# Nanobody mutations against a bacterial DUF433 domain-containing protein

Target, a DUF433 domain-containing protein: MATAFRIPAAVEVVSDPEILGGWPCVAGTRIPAETILLYIKAGAPVAEIVTDYPTLPFGGVDAVRRWAEREGRL

Starting nanobody, numbered sequentially along its chain: QVQLQESGGGLVQAGGSLRLSCTTSGFTDSIAILSWFRQAPGEEREFVGSIITIIDKIRYADSVKGRFTISRDNAKNTFYLQMNSLKTEDTAVYYCAALLELGSEWYWGQGTQVTVSS

Backbone model:
């Protein structure tokens, strides 16, 4: 894989047994996808979410939205 | 049966205050989000404020920040909107709404009229 010419993979929600016992989190963080989902459902703008969770990677809110859609939660 | 009932609306002069209540009943699951919306005649429904209950995160629309306060009394299953420094543009039917923790559908009250006269 030639990383010099590739756009990085989109951030995703992952379940890692080493992180919160496998609870779905935004990849690279200990931020539960469920928590971000509640902000989304409450209609919070992305800027407000990032203010509350400053370690959330770019695209993290979109990752949770995609995950929730796949899970039938949206 | 899930029910939300708003009360506390009425006629008030500009600069005055009102407190709205929303009593919730019949929920068999935990409420994750409680919200206030409002709708003036001929307008689309507008977000006023909400609480995400499990983290106690309260949000307000910019148009009401500093004037309106959301609170709740879990022992009474009641969700409040304290409205201060009211303006004529705050005139609307106010609705409370609830989203259950595992639900994807909002439950709505029937609304309570707030009229602010100059």
């Amino acid at each position: 894989m030639a990383t010099a010419f590739r756009i990085p993979a989109a951030v995703e929600v992952v379940s890692d047994p080493e992180i919160l016992g496998g609870w779905p989190c935004v990849a690279g963080t200990r931020i539960p996808a469920e928590t971000i989902l509640l902000y989304i459902k409450a209609g919070a703008p992305v800027a407000e979410i990032v203010t509350d969770y400053p370690t959330l990677p770019f695209g993290g809110v979109d990752a949770v939205r995609r995950w929730a859609e796949r899970e039938g939660r949206l | 049966q899930v029910q939300l009932q708003e009360s506390g609306g009425g006629l008030v002069q500009a600069g005055g205050s009102l407190r709205l209540s929303c009593t919730t009943s019949g929920f068999t699951d935990s409420i994750a989000i409680l919200s206030w919306f409002r709708q003036a005649p001929g307008e689309e429904r507008e977000f006023v404020g909400s609480i995400i209950t499990i983290i106690d995160k309260i949000r307000y629309a910019d148009s009401v920040k500093g004037r309106f306060t959301i609170s709740r009394d879990n022992a009474k299953n009641t969700f409040y909107l304290q409205m201060n420094s009211l303006k004529t543009e705050d005139t609307a039917v106010y609705y409370c709404a609830a989203l259950l923790e595992l639900g994807s559908e909002w439950y709505w009250g029937q609304g309570t009229q707030v009229t602010v006269s100059s």

Every structure and binding outcome described here is a computed prediction rather than a measurement.

## CDR1 and the neighboring loops

What happens when the nanobody has methionine in place of Ile33 in CDR1 and serine in place of Gly103 in CDR3?

The pair is predicted to be harmful, so the starting nanobody remains the working design. Ile33 rests against target Lys41 and Ala42, while the Gly103 backbone hydrogen-bonds to that lysine. The mutant cannot be placed reliably on the target, and either mutation could be responsible.

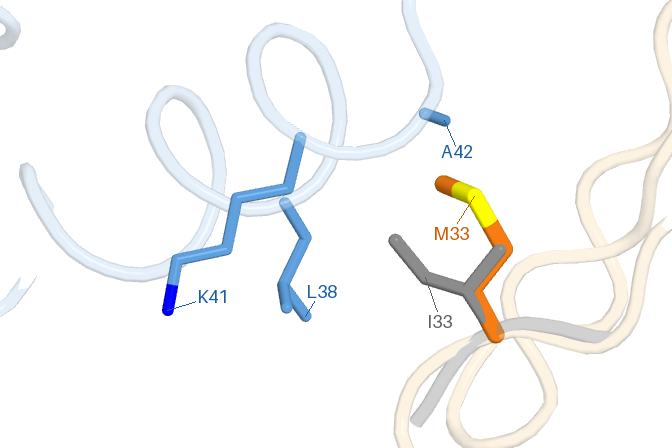
Methionine (orange) in place of Ile33 (gray), overlaid on the earlier pose, with target Leu38, Lys41 and Ala42 (blue). Here and below, any dashes link polar atoms that lie close in one sampled model; the discussion ignores those that don't recur across predictions.

How does leucine in place of Ile33 fare with valine in place of Ile55 in CDR2?

This combination is predicted to be helpful and becomes the working design. Leu33 keeps the contacts with target Lys41 and Ala42, whereas the shorter Val55 only grazes target Tyr39. Binder Ala32, Lys57 and Leu102 gain packing against target Leu38, Glu48 and Glu34, respectively, which may outweigh the loss of Gly103's hydrogen bond.

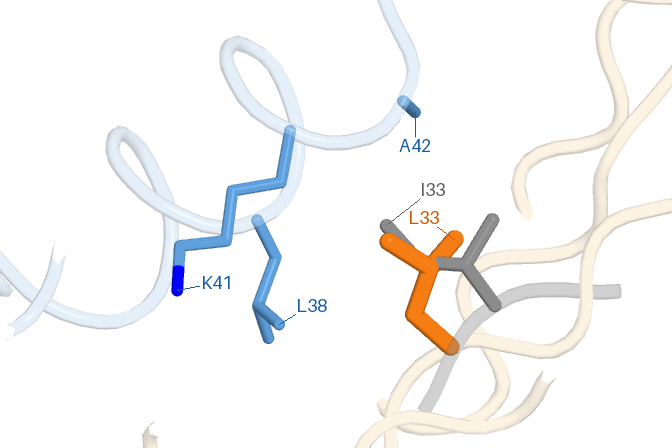
Leucine in place of Ile33, with target Leu38, Lys41 and Ala42.

What follows from aspartate in place of Ala32 in CDR1 and valine in place of Leu102 in CDR3?

Together they are predicted to be very harmful. Ala32 lies against target Leu38, and Leu102 against target Trp23 and Glu34. Putting a charge beside a leucine may be costly, but the mutant's binding geometry is too uncertain to confirm this.

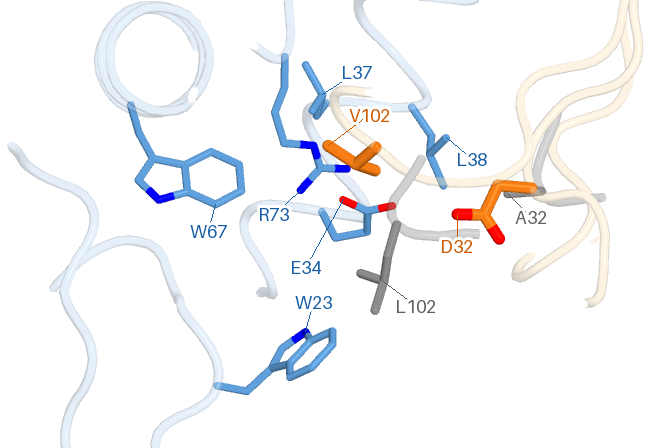
Valine in place of Leu102 and aspartate in place of Ala32, overlaid on the earlier pose, with target Trp23, Glu34 and Leu38.

## CDR2 and its flanking contacts

What about tryptophan in place of Val55 and aspartate in place of Gly103?

These mutations are predicted to be strongly harmful. Val55 sits lightly against target Thr35, Tyr39 and Tyr53, and Gly103 skims target Lys41 and Arg73. No dependable complex emerges, suggesting that light contact need not mean room for a larger side chain.

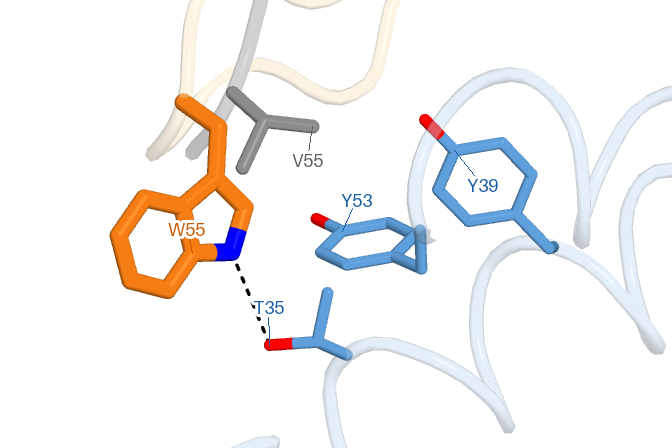
Tryptophan in place of Val55, with target Thr35, Tyr39 and Tyr53.

How does the nanobody respond to phenylalanine in place of Leu33 and leucine in place of Ile52 in CDR2?

The change is predicted to be very harmful. Between them, the original residues cover target Leu38, Tyr39, Lys41 and Ala42 on a helix. Both replacements are hydrophobic, yet the mutant's placement is uncertain, so shape probably matters here too.

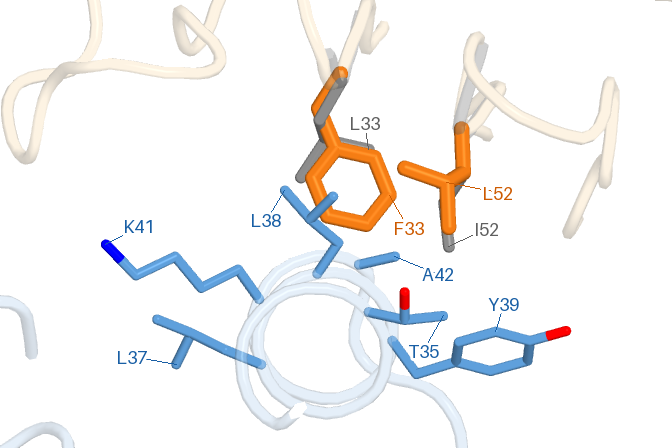
Phenylalanine in place of Leu33 and leucine in place of Ile52, overlaid on the earlier pose, with target Leu38, Tyr39, Lys41 and Ala42.

And if phenylalanine in place of Leu33 comes with lysine in place of Arg59 in CDR2?

This too is predicted to be very harmful. Arg59 forms a salt bridge with target Glu48 and hydrogen-bonds to the target backbone at Ala42 and Gly43. Lysine keeps the charge but lacks arginine's broad hydrogen-bonding group. The new contacts are unresolved, however, and the phenylalanine could equally be at fault.

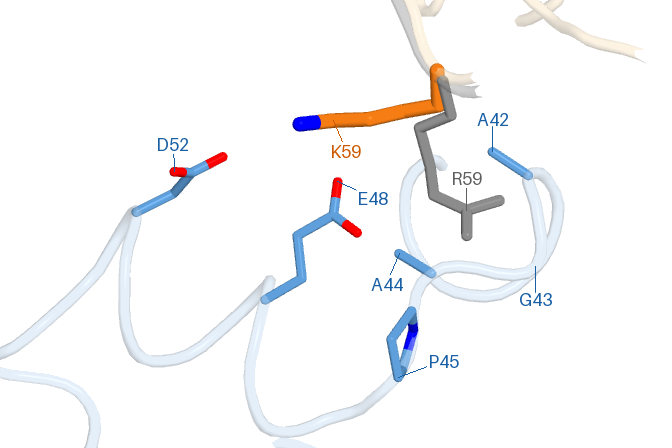
Lysine in place of Arg59, overlaid on the earlier pose, with target Ala42, Gly43 and Glu48.

What is the effect of tyrosine in place of Ile52 with alanine in place of Leu102?

A strongly harmful effect is predicted. Ile52 nestles among target Leu38, Tyr39 and Ala42, where a ring may not fit, and alanine could give up Leu102's packing against target Trp23 and Glu34. Without a trustworthy model of the complex, both explanations remain inferences.

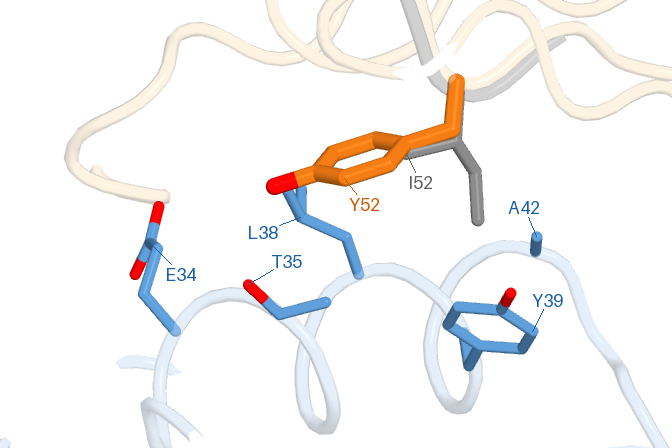
Tyrosine in place of Ile52, overlaid on the earlier pose, with target Leu38, Tyr39 and Ala42.

How does a mutant fare with threonine in place of Arg59 and tyrosine in place of Ser104 in CDR3?

The pairing is predicted to be very harmful. Threonine is neutral and probably too short to reproduce Arg59's bonds, while tyrosine adds bulk where Ser104 meets target Arg73. Where the new side chains would sit is unclear.

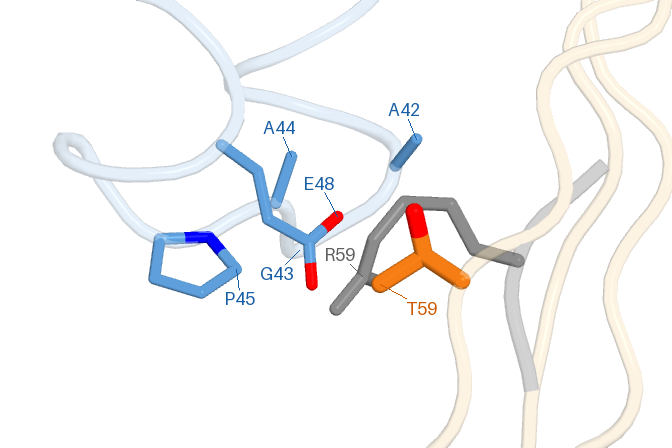
Threonine in place of Arg59, with target Ala42, Gly43 and Glu48.

## CDR1 and the target helix

What comes of glycine in place of Ala32 and isoleucine in place of Leu33?

The two together are predicted to be helpful and are carried forward. Gly32 only brushes target Leu38, but the restored Ile33 now reaches it, along with target Lys41 and Ala42. Gly103 regains its backbone hydrogen bond to that lysine, although binder Leu102 and Ser104 lose some packing. Removing alanine's methyl group may let isoleucine settle against the helix.

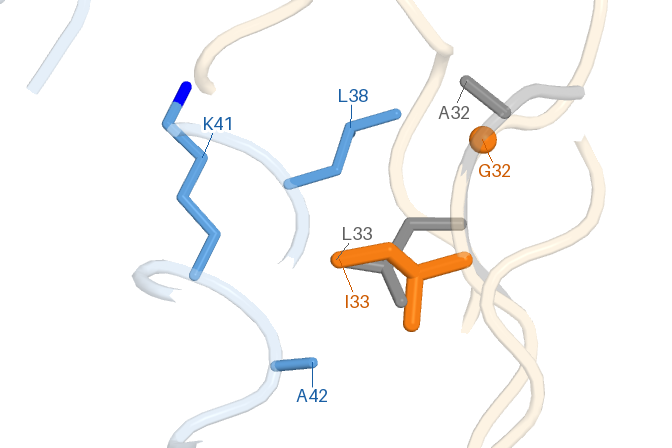
Isoleucine in place of Leu33 and glycine in place of Ala32, with target Leu38, Lys41 and Ala42.

## CDR3 and the target's C-terminal region

What do phenylalanine in place of Leu102 and arginine in place of Ser104 do?

They are predicted to be helpful, and both enter the working design. Phe102 presses against target Glu34 and Arg73, which leucine now scarcely reaches. Ser104's hydrogen bond to the target backbone at Arg73 gives way to one from Arg104 to the backbone at Leu74, with packing against both target residues. The added reach may compensate for binder Glu101 approaching the similarly charged target Glu34.

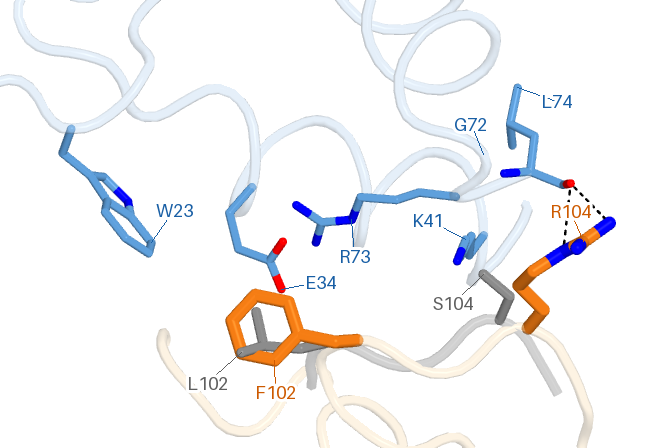
Arginine in place of Ser104 and phenylalanine in place of Leu102, with target Glu34, Arg73 and Leu74.

What happens with aspartate in place of Phe102?

This single mutation is predicted to be helpful and is kept. The ring's packing disappears, and the Asp102 backbone hydrogen-bonds to target Arg73. Binder Arg104 shifts its hydrogen bond from the target backbone at Leu74 to that at Glu71. Further away, Val55 settles against target Tyr39 and Arg59 gains a bond to the backbone of target Gly43. A negative charge may suit the nearby arginines, although Asp102 shows no salt bridge to the target.

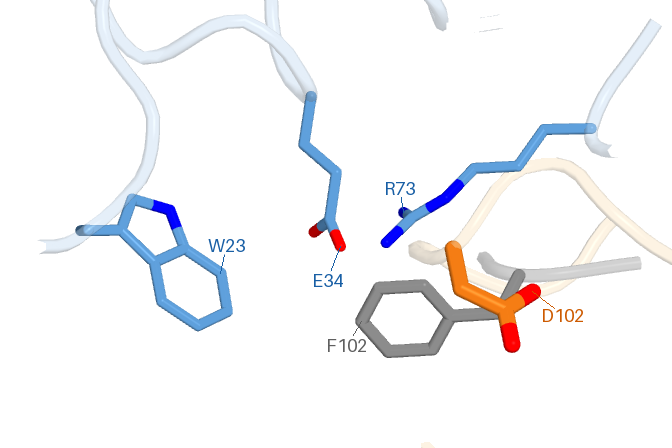
Aspartate in place of Phe102, with target Trp23, Glu34 and Arg73.

And with glycine in place of Asp102?

Glycine is predicted to be harmful, so aspartate stays. The backbone hydrogen bond moves from target Arg73 to target Glu34. Val55 loses its packing against target Tyr39, and Arg104 swings from target Glu71 back to Leu74. Position 102 may therefore influence how the wider interface sits.

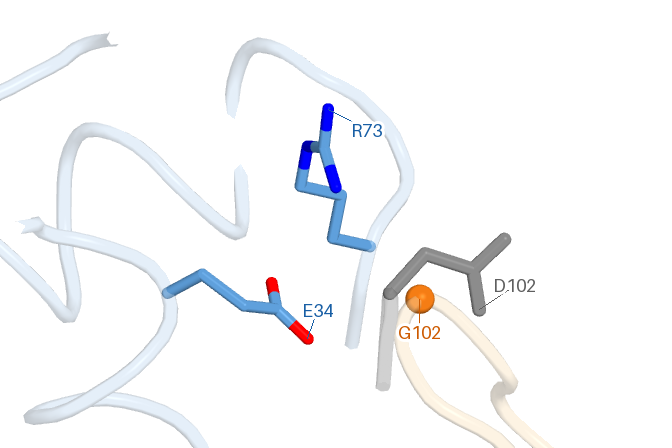
Glycine in place of Asp102, with target Glu34 and Arg73.

## Contacts across the binding loops

What results from threonine in place of Arg59 and arginine in place of Gly103?

The combination is predicted to be very harmful. It removes Arg59's salt bridge to target Glu48 and puts a positive side chain where Gly103 bonds to the positive target Lys41. Either could explain why no reliable bound arrangement appears.

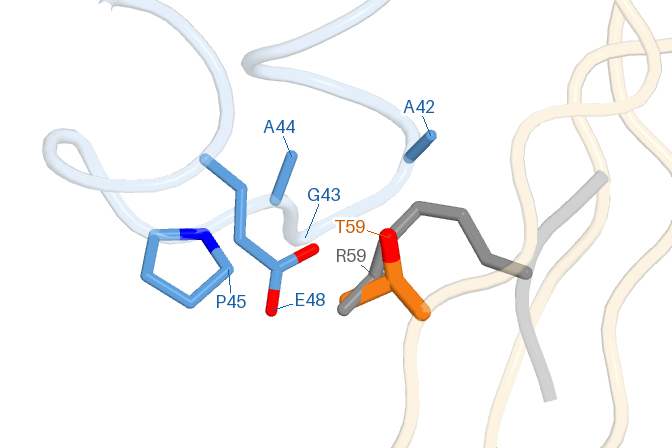
Threonine in place of Arg59, with target Ala42, Gly43, Ala44 and Glu48.

How about aspartate in place of Ser50 in CDR2 and proline in place of Gly103?

These are predicted to be severely harmful, leaving the complex poorly defined. Ser50 makes only glancing contact with target Ala42, which offers no partner for a charge. Proline restricts the backbone and might disrupt the shape that lets Gly103 bond to target Lys41.

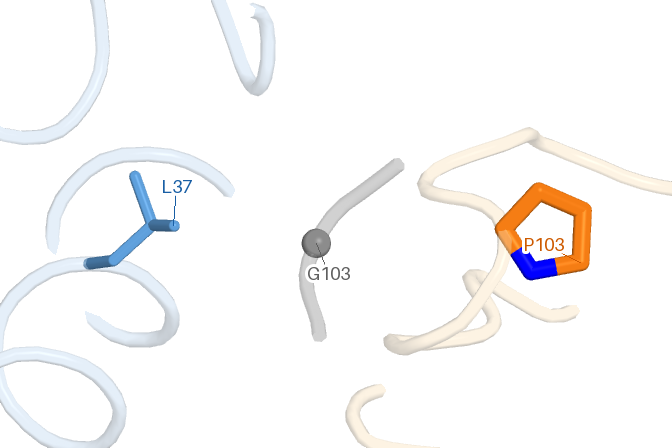
Proline in place of Gly103, overlaid on the earlier pose, with target Leu37.

What if the nanobody carries leucine in place of Gly32 and tryptophan in place of Asp102?

The result is predicted to be very harmful. Gly32 lies just within reach of target Leu38, and Asp102 bonds through its backbone to target Arg73. Both replacements are much larger, so crowding is plausible, though the mutant's own contacts cannot be assigned.

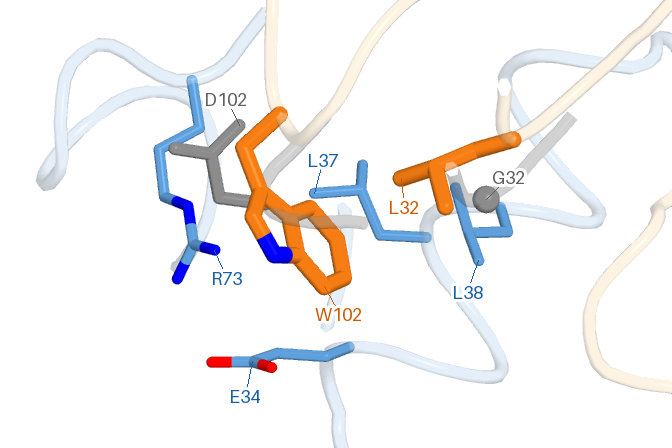
Tryptophan in place of Asp102 and leucine in place of Gly32, with target Glu34, Leu38 and Arg73.

What follows from isoleucine in place of Lys57 in CDR2 and glutamine in place of Gly103?

This pair is predicted to be strongly harmful. Lys57 lies along target Tyr39 and forms salt bridges with target Glu48 and Asp52, which isoleucine cannot make. The mutant has no clear binding position, and losing the glycine beside target Lys41 may also contribute.

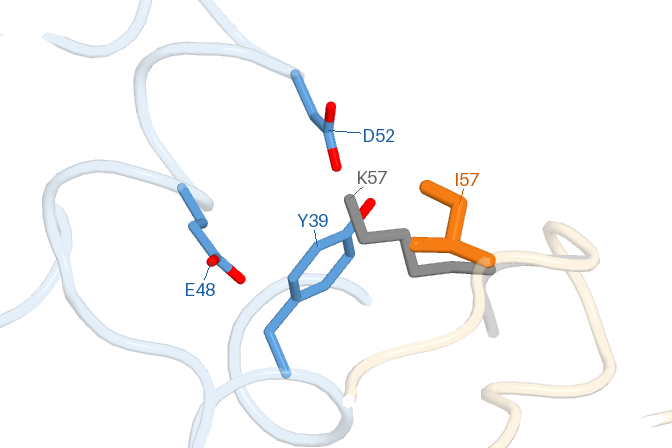
Isoleucine in place of Lys57, with target Tyr39, Glu48 and Asp52.

## The charged residues of CDR3

How do arginine in place of Glu101 and tyrosine in place of Asp102 fare?

They are predicted to be harmless but bring no clear gain, so the working design stands. Arg101 turns a like-charge approach to target Glu34 into a salt bridge, and Tyr102 trades the backbone hydrogen bond for packing against target Glu34 and Arg73. Losses may cancel these gains: Val55 eases off target Tyr39, and binder Arg59 and Arg104 lose their bonds to the target backbone at Gly43 and Glu71.

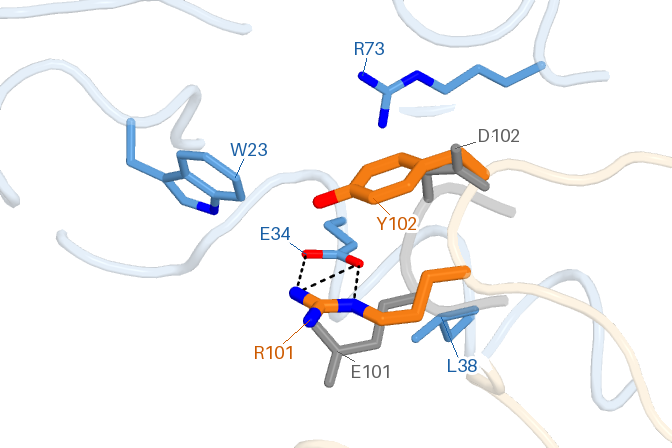
Tyrosine in place of Asp102 and arginine in place of Glu101, with target Glu34 and Arg73.

What is the effect of histidine in place of Ser50 and phenylalanine in place of Arg104?

It is predicted to be very harmful. His50, like serine, hardly meets target Ala42. Phe104 rests against target Gly72 and Arg73 but lacks arginine's salt bridge and hydrogen bond to target Glu71. Binder Lys57 also loses its salt bridges, and Arg59 its bond to target Ala42. The new packing apparently cannot replace these polar contacts.

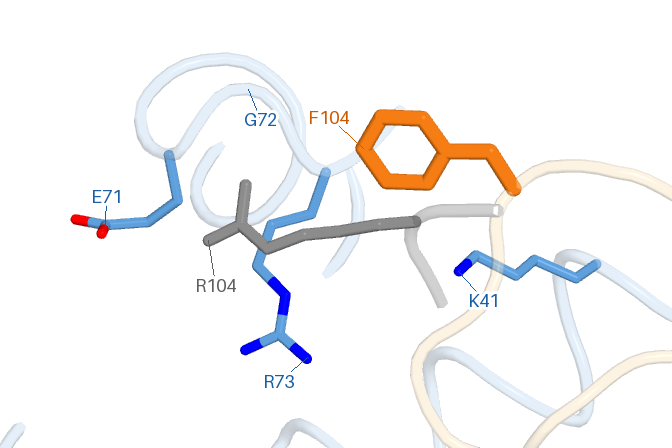
Phenylalanine in place of Arg104, with target Glu71, Gly72 and Arg73.

## The tip of CDR2

What does methionine in place of Val55 do?

On its own, this mutation is predicted to be very harmful. Valine contacts target Tyr39, whereas methionine lies against target Tyr53, and binder Ile54 loses its packing against target Thr35 and Leu38. The longer side chain may lift this part of the loop off the helix.

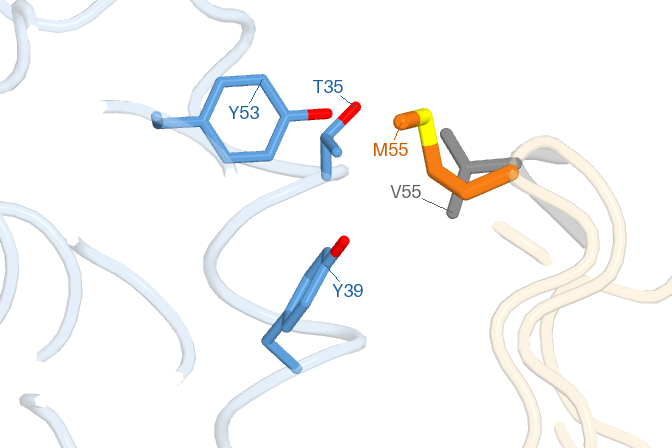
Methionine in place of Val55, with target Thr35, Tyr39 and Tyr53.

## The whole interface

The best design overall has glycine in place of Ala32, valine in place of Ile55, aspartate in place of Leu102 and arginine in place of Ser104. Relative to the starting nanobody, this set is predicted to be very helpful.

Its sequence: QVQLQESGGGLVQAGGSLRLSCTTSGFTDSIGILSWFRQAPGEEREFVGSIITIVDKIRYADSVKGRFTISRDNAKNTFYLQMNSLKTEDTAVYYCAALLEDGREWYWGQGTQVTVSS

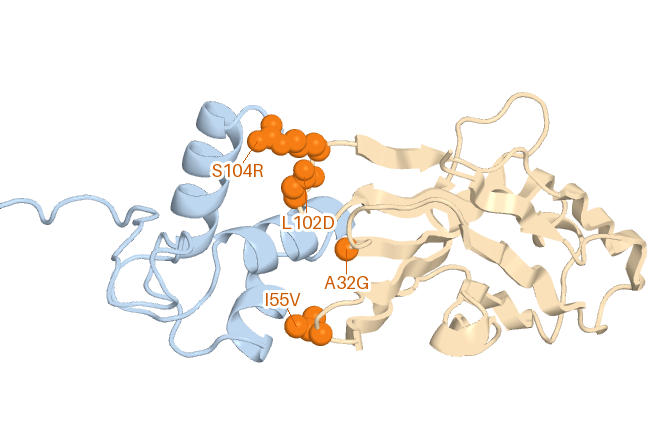
The final complex, with the target pale blue, the binder pale orange and the side chains that differ from the start as orange spheres.

The predictions favor a binder that covers the target helix from Thr35 to Ala42 with branched aliphatic side chains: Ile33, Ile52, Ile54, Val55 and Leu99. Around that patch they favor positive charges, with Lys57 meeting target Glu48 and Asp52, Arg59 meeting target Glu48 and the nearby backbone, and Arg104 meeting target Glu71. They also favor a small residue at binder position 32, and Asp102 and Gly103 for backbone hydrogen bonds to target Arg73 and Lys41.

The clearest things to avoid in the binder are methionine at 55 and, less severely, glycine at 102, each tested alone. Evidence from paired mutations also argues against aromatic rings at 33 or 52, bulk or charge at 32 or 50, and replacing Lys57, Arg59, Gly103 or Arg104.